# Mutating a minibinder against a MobA-like NTP transferase domain

The target was a MobA-like NTP transferase domain-containing protein from Alphaproteobacteria, possibly a single domain of a longer chain. The site was a mostly helical surface with loops along its edge.

Target sequence: MIRVGLVLAAGQSWRFGSENKLLQLYNGLPLADHVADTFRAVPLDHRIVVVSDPQVAALFDGFDVVHLDDGTSEQSRSLRHGVRHAVHRGAERLLIGLADMPLVDAGTLTQILTGCTDTTASCARGVAGPMPPACFPTAMLSDLMTLKGDRGAGALLRDIPVAAQVLVPPDRLRDVDTPADLAGLDQPGSKT

The starting binder, 86 residues long: GLEEFFELFFKLREEYREELEEKVKGMSDEEKAKFIDKLKLFEKVFVKLYFYFDDEFAEEIGPDEEEVEELLKVARDLLEEVKKAQ

Backbone model:
């Protein structure tokens, strides 16, 4: 069974001024390094990163790099490019994570990966319900291809059975959109 | 052509996506494996063809007429199998 990891790392960082948020340091390493290291620890046959910034791409040693122009930051566009590359690699399981969620651990990703069947997707479950990271079988890749804009995956994740949702402590699912979010990663349960 | 392919694909996806587990539950292990393999092929073909219609890949060489007709045969066969599994 061919298992492919996909990290979406082409998102906008303009809330960090001219700096790329994925290059900001957390515990002495760039934010994206944490996600790269976590995906390296999951039992995957191939690893893909979709990225627009060459400095971010350089953090993903051992990944197939799908480079996008900086002309769009839509998550759905990044996802479509990643899915196309995953199909080229023969993906039968596609484990998808976001580069701005640095506290998701390899155990969680492995549970999500093994919870995915040929007929059932899997994902994390946070306080507000199902959310990324998520794993999709080949039979559901068309759903990913038809998503539009920066939102749209929510309804797709809601259709995942509760039994295929891995409960994750909320602190592990925090995303970083602002410098305050980054500073807050040292505070359990805090998102500022 | 390709418009007919996408119409068949979306119709097939509507029919199997919501009931996939129930449709395969009544199959023998051999029938289930063959059905899943055809679904995998259909999804991979869809992803490949979708990029020929997406502006992001507009300059890629698309499938020729003969290739499209073979894909339509696969789509029709799969659709018939989904209907029989009901």
């Amino acid at each position: 069974m061919i298992r492919v990891g996909l990290v979406l790392a082409a998102g906008q960082s303009w809330r960090f001024g001219s700096e790329n948020k994925l290059l900001q340091l957390y515990n002495g390493l760039p934010l994206a390094d944490h996600v790269a290291d976590t995906f390296r620890a999951v039992p995957l046959d191939h690893r893909i990163v979709v990225v627009s910034d060459p400095q971010v791409a350089a953090l993903f040693d051992g990944f197939d790099v799908v480079h996008l122009d900086d002309g769009t930051s839509e998550q759905s566009r990044s996802l479509r490019h990643g899915v196309r590359h995953a199909v080229h690699r023969g993906a039968e399981r596609l484990l998808i994570g976001l580069a701005d969620m640095p506290l998701v651990d390899a155990g969680t990703l492995t549970q999500i990966l093994t919870g995915c069947t040929d007929t059932t997707a899997s994902c994390a479950r946070g306080v507000a319900g199902p959310m990324p990271p998520a794993c999709f079988p080949t039979a559901m890749l068309s759903d990913l291809m038809t998503l539009k804009g920066d939102r749209g995956a929510g309804a797709l994740l809601r259709d995942i059975p509760v039994a295929a949702q891995v409960l994750v402590p909320p602190d592990r699912l925090r995303d970083v959109d602002t410098p305050a979010d980054l500073a807050g990663l040292d505070q359990p349960g805090s998102k500022t | 052509g390709l418009e007919e392919f996408f119409e068949l694909f979306f119709k097939l996806r509507e029919e199997y996506r919501e009931e996939l587990e129930e449709k395969v539950k009544g199959m023998s292990d051999e029938e289930k494996a063959k059905f899943i393999d055809k679904l995998k092929l259909f999804e991979k073909v869809f992803v490949k063809l979708y990029f020929y219609f997406d502006d992001e890949f507009a300059e890629e060489i698309g499938p020729d007429e003969e290739e499209v007709e073979e894909l339509l045969k696969v789509a029709r066969d799969l659709l018939e199998e989904v209907k029989k599994a009901q």

The binder's first helix lay near the target's Asp143 and Thr119. Its second helix crossed target Thr138, Val87 and Met145, and the following loop reached target Arg77, Arg80 and His81.

All structures and rankings here are predictions, with no affinity measurements behind them. In each round, a script mutated the current lead, and the variant was compared with that lead. Mutations always refer to binder residues.

## Round 1: Arg13Asn + Tyr16Leu

In the first helix, Arg13 formed a salt bridge with target Asp143, while Tyr16 had no stable contact. The variant ranked lower, and its position on the target was uncertain. Asparagine is shorter than arginine and uncharged, so losing the bridge may have contributed.

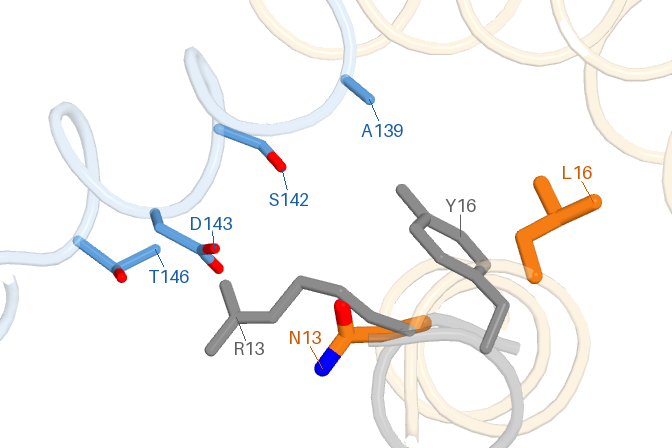
Arg13Asn + Tyr16Leu near target Ser142 and Asp143, with old side chains in gray, new ones in orange and target residues in blue. Throughout, dashed lines are the polar contacts of just the one model drawn; the discussion ignores those that don't recur across predictions.

## Round 2: Glu43Arg + Glu60Thr

Glu43, in the second helix, rested on target Thr138 and Ala139 and hydrogen-bonded to Ser142, including its backbone. Loop residue Glu60 only grazed target Arg84. This pair ranked far lower, with no reliable binding mode. Arginine probably could not replace a carboxylate that accepted hydrogen bonds.

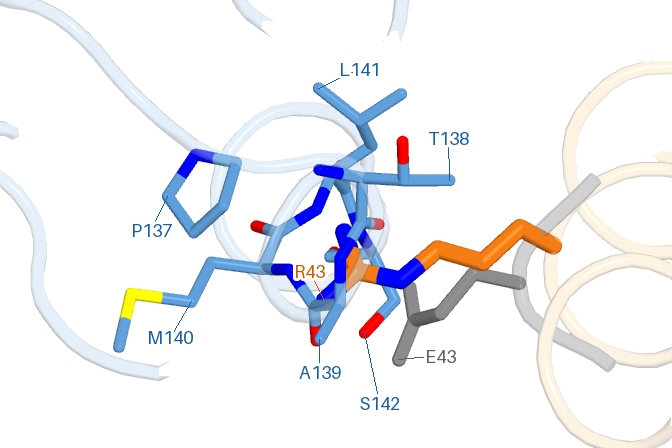
Glu43Arg, overlaid on the earlier pose, beside target Thr138, Ala139 and Ser142.

## Round 3: Tyr50Leu + Glu60Arg

Tyr50, further along the second helix, lay against target Met145 and hydrogen-bonded to its backbone; Glu60 was still peripheral. The result ranked far lower and could not be placed confidently. Leucine lacks tyrosine's ring and hydroxyl, and the new arginine may have been repelled by the target's nearby arginines.

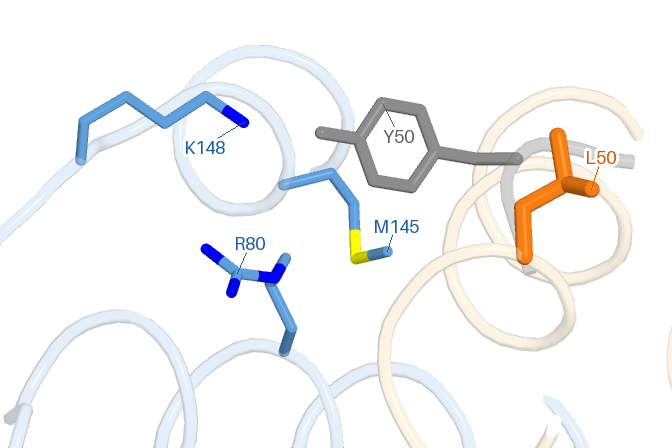
Tyr50Leu, overlaid on the earlier pose, near target Arg80, Met145 and Lys148.

## Round 4: Lys44Ile + Ile61Val

Lys44, in the second helix, leaned on target Val87 and Thr138. Ile61, in the loop, had no regular partner. The variant ranked higher and became the current lead.

Ile44 kept the same neighbors and Val61 met target Arg84, although the binder's Asp54 lost its bridge to target Arg80. Isoleucine plausibly suited Val87 better than a charged side chain did, but either mutation could have been responsible.

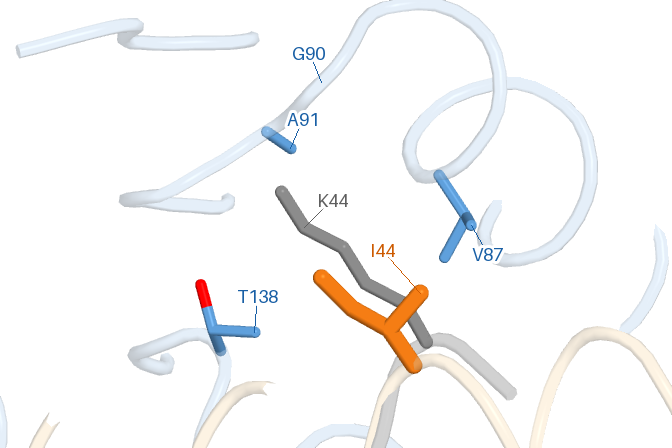
Lys44Ile beside target Val87 and Thr138.

## Round 5: Lys40Trp + Glu43Gln + Ile44Leu

These sat together on the second helix. Lys40 bridged to target Glu92 and Asp118, Glu43 held target Ser142, and Ile44 touched target Val87 and Thr138. The trio ranked far lower, leaving no trustworthy pose. Tryptophan and glutamine each removed a charge, likely disrupting the polar contacts.

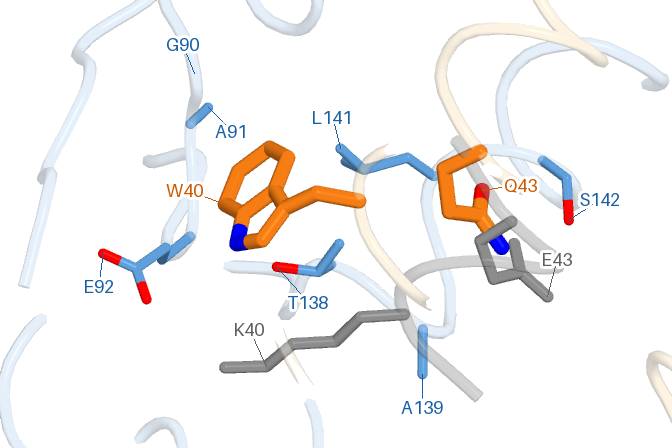
Glu43Gln and Lys40Trp near target Glu92, Thr138 and Ser142.

## Round 6: Lys40Thr + Glu43Asp

Here Lys40's salt bridges and Glu43's hydrogen bonds passed to shorter side chains. The design ranked far lower, its placement unresolved. Aspartate kept the charge but perhaps could not reach target Ser142, while threonine could not bridge to the target's acids.

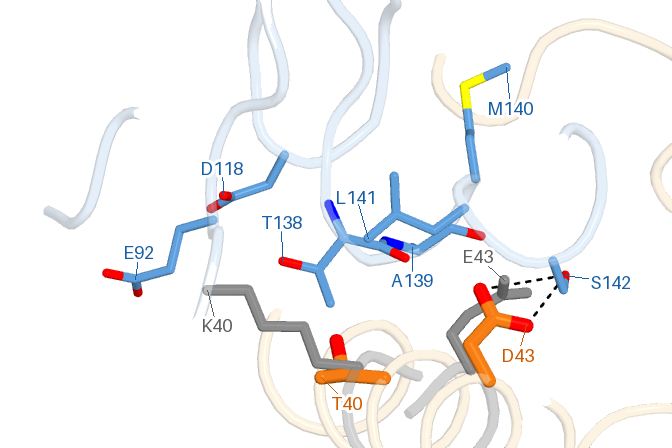
Glu43Asp and Lys40Thr near target Glu92, Asp118 and Ser142.

## Round 7: Arg13Thr + Tyr50Gln + Val61Gln

In the current lead, Arg13 engaged target Ser142 and Asp143, Tyr50 covered target Met145, and Val61 touched target Arg84. Replacing them gave a design that ranked far lower and had no dependable pose. The losses echoed rounds 1 and 3, suggesting roles for the arginine's charge and the tyrosine's ring.

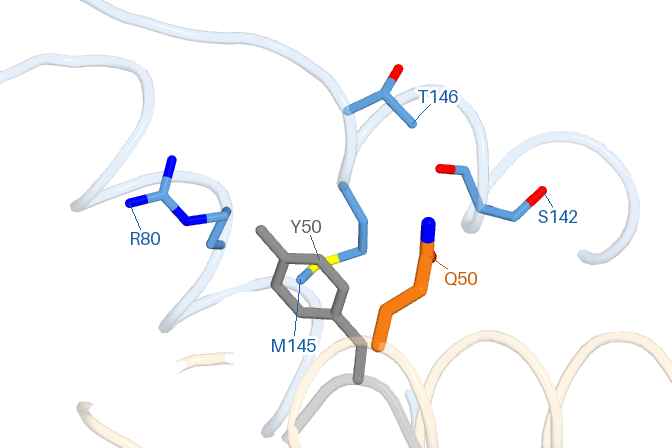
Tyr50Gln near target Met145 and Thr146.

## Round 8: Arg17Trp + Glu21Leu + Lys40Arg

On the first helix, Arg17 paired with target Asp143 and Glu21 brushed target Thr119. Lys40 still bridged target Glu92 and Asp118. The combination ranked lower.

Trp17 settled on target Ala139 and Leu21 on Thr119, while Arg40 kept the Glu92 bridge but missed Asp118. The binder's Phe10 and Leu20 also lost contact. The new packing apparently did not repay these losses.

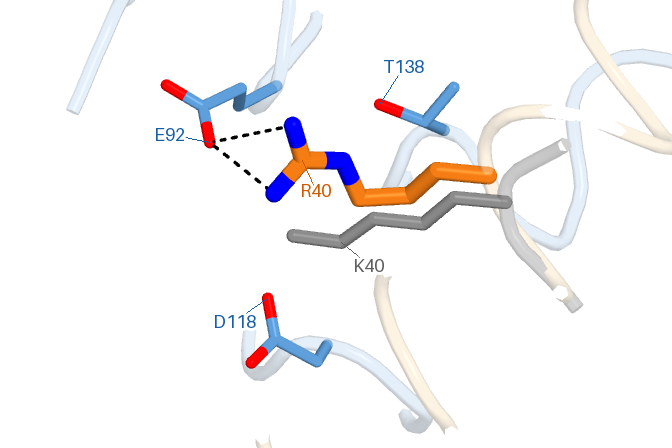
Lys40Arg near target Glu92, Asp118 and Thr138.

## Round 9: Ile36His + Glu56Tyr + Glu60His

Ile36, in the second helix, rested against target Asp118. Both loop glutamates now paired with target Arg77, and Glu60 also hydrogen-bonded to target His81. The variant ranked far lower, with no convincing docked arrangement. Removing negative charge opposite a basic patch was a likely cause.

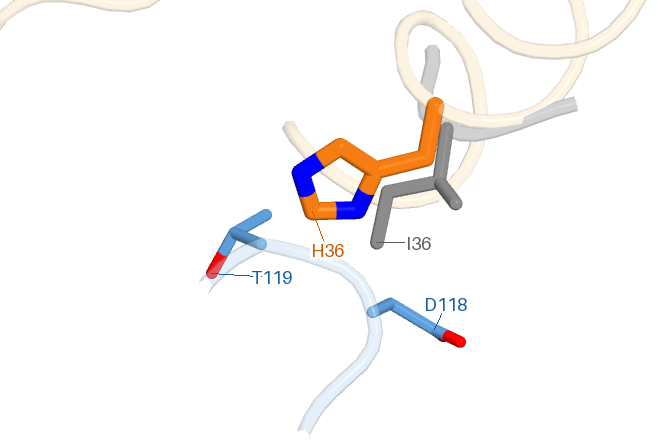
Ile36His beside target Asp118 and Thr119.

## Round 10: Val24Tyr + Phe57Leu + Lys84Asn

Phe57, in the loop, lay against target Arg80 and His81. Neither Val24 in the first helix nor the binder's Lys84 in the third made lasting contact. This design ranked far higher and took over as the current lead.

Tyr24 reached target Thr119, Leu57 kept phenylalanine's partners, and Asn84 stayed off the interface. The binder's Asp54 regained its bridge to target Arg80. A smaller residue at 57 may have let the loop settle, though no mutation was tested alone.

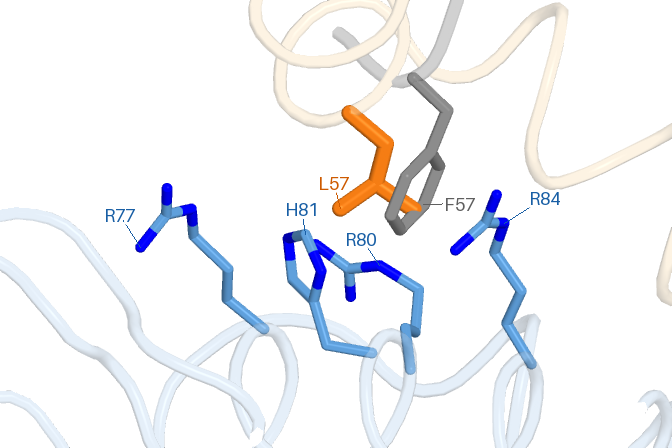
Phe57Leu near target Arg80 and His81.

## Round 11: Leu8Tyr + Ile36Lys

Leu8, in the first helix, had no consistent target contact, and Ile36 touched target Asp118. Together the mutations ranked far lower.

Tyr8 found no partner. Lys36 bridged to Asp118, but Lys40 lost its own bridge there, and Leu20 and Tyr24 left target Thr119. The lysines may have competed, or Tyr8 may have disturbed the binder's fold.

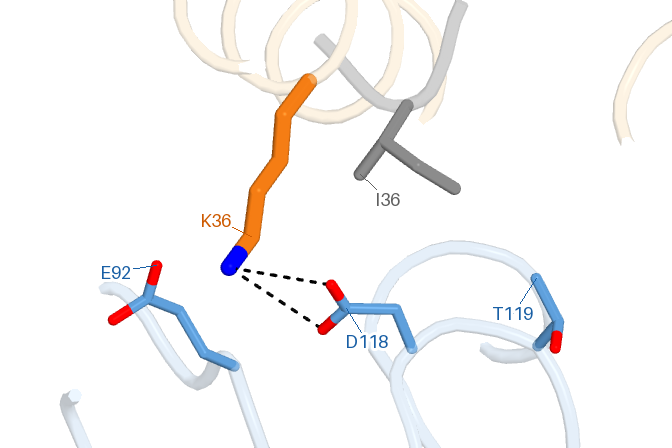
Ile36Lys near target Glu92, Asp118 and Thr119.

## Round 12: Leu20Val + Leu39Phe + Phe46Glu

Leu20 touched target Thr119; on the second helix, Leu39 met target Ala139 and Phe46 covered target Ser142 and Thr146. The variant ranked far lower and lacked a well-defined pose. Glutamate put a charge near target Asp143 in place of a nonpolar ring, and the resized residues may also have fitted poorly.

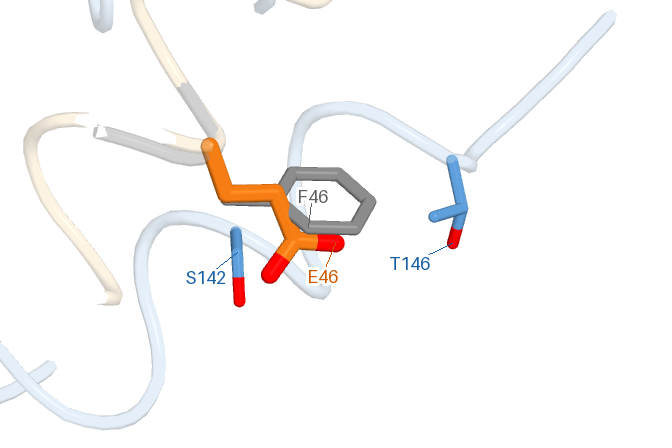
Phe46Glu beside target Ser142 and Thr146.

## Round 13: Lys32Arg + Ile36Lys + Lys48Glu

Along the second helix, Lys32 had no steady partner, Ile36 lay on target Asp118, and Lys48 touched target Val87. Ranking higher, this variant became the current lead.

Glu48 formed a salt bridge with target Arg84 and a hydrogen bond with His88, so the charge reversal plausibly suited that basic surface. Arg32 stayed unengaged, and Tyr24 lost target Thr119. Lys36 paired with target Glu92 this time. Given round 11, its value seemed to depend on the accompanying mutations.

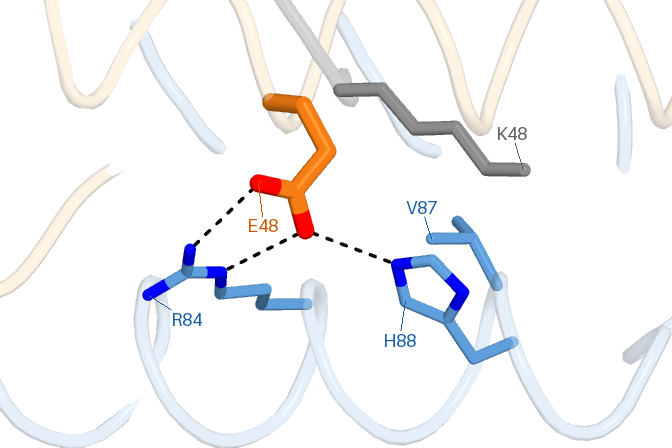
Lys48Glu beside target Arg84, Val87 and His88.

## Round 14: Phe5Gln + Asp77Asn

Neither Phe5 in the first helix nor the binder's Asp77 in the third contacted the target consistently. The ranking was essentially unchanged, so the current lead stayed.

Both replacements remained off the interface. Elsewhere, Tyr24 regained target Thr119 while Arg13 lost its bridge to target Asp143, among other shifts that may have canceled out.

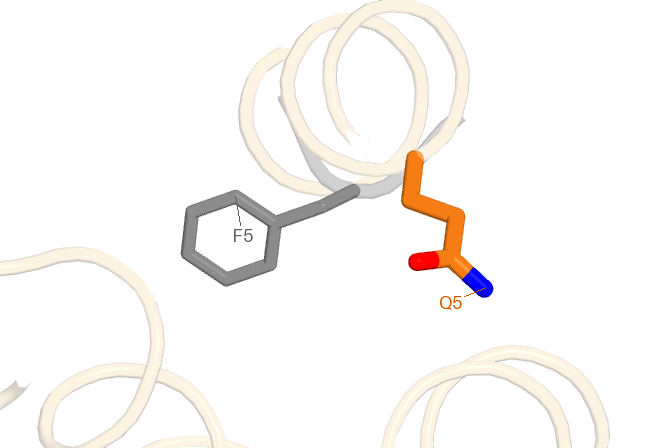
Phe5Gln, with the old binder overlaid on the new pose and no target residue close enough to draw.

## Round 15: Phe5Gln + Glu21Lys + Phe35Gln

Glu21 only skimmed target Thr119, while Phe5 and the second helix's Phe35 had no stable target contacts. The set ranked lower.

None of the replacements engaged the target, and the binder's Phe9, Glu56 and Glu60 lost some packing. The contacts offered no clear explanation. Since Phe5Gln was tolerated in round 14, suspicion fell on the other mutations or the combination.

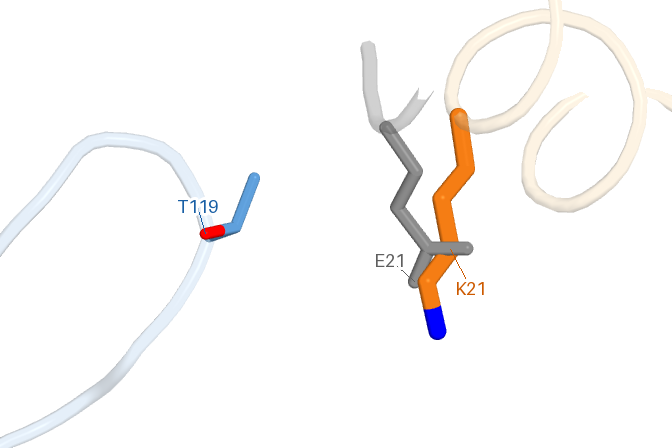
Glu21Lys near target Thr119.

## The final design

The best design came from round 13. It ranked far higher than the start and had a confidently predicted interface. It carried Val24Tyr + Lys32Arg + Ile36Lys + Lys44Ile + Lys48Glu + Phe57Leu + Ile61Val + Lys84Asn.

Final sequence: GLEEFFELFFKLREEYREELEEKYKGMSDEERAKFKDKLKLFEIVFVELYFYFDDELAEEVGPDEEEVEELLKVARDLLEEVKNAQ

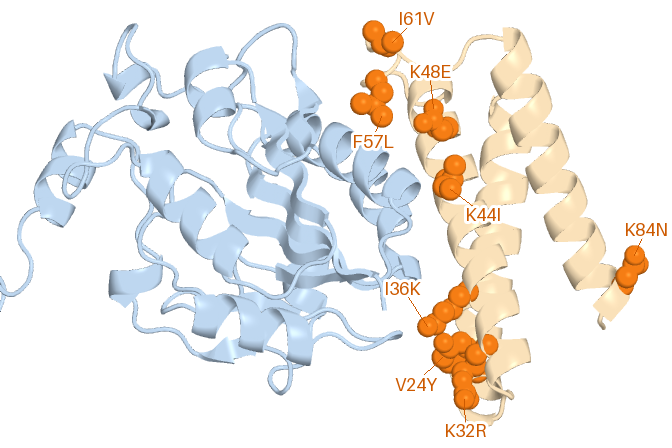
The final complex, with the target in pale blue, the binder in pale orange and side chains that differ from the start as orange spheres.

## What this target wants

The predictions favored nonpolar packing along the binder's second helix: Ile44 on target Val87, and Val47, Tyr50 and Phe51 around target Met145. Beside them, glutamate at binder position 43 hydrogen-bonded to target Ser142; every variant replacing it ranked far lower.

Around that center, the models favored complementary charges. The binder's Arg13 and Arg17 faced target Asp143, and its Lys40 and, less certainly, Lys36 faced target Glu92. The target's basic side took acids: Glu48 for Arg84 and His88, Asp54 for Lys148, Glu56 for Arg80, and Glu60 for Arg77 and His81. Leucine at binder position 57 fitted against target Arg80.

The predictions argued against shortening Arg13, replacing Lys40 or Glu43, removing the rings at 46 and 50, or stripping the loop's acids. Because mutations always came in groups, each of these preferences remains an inference.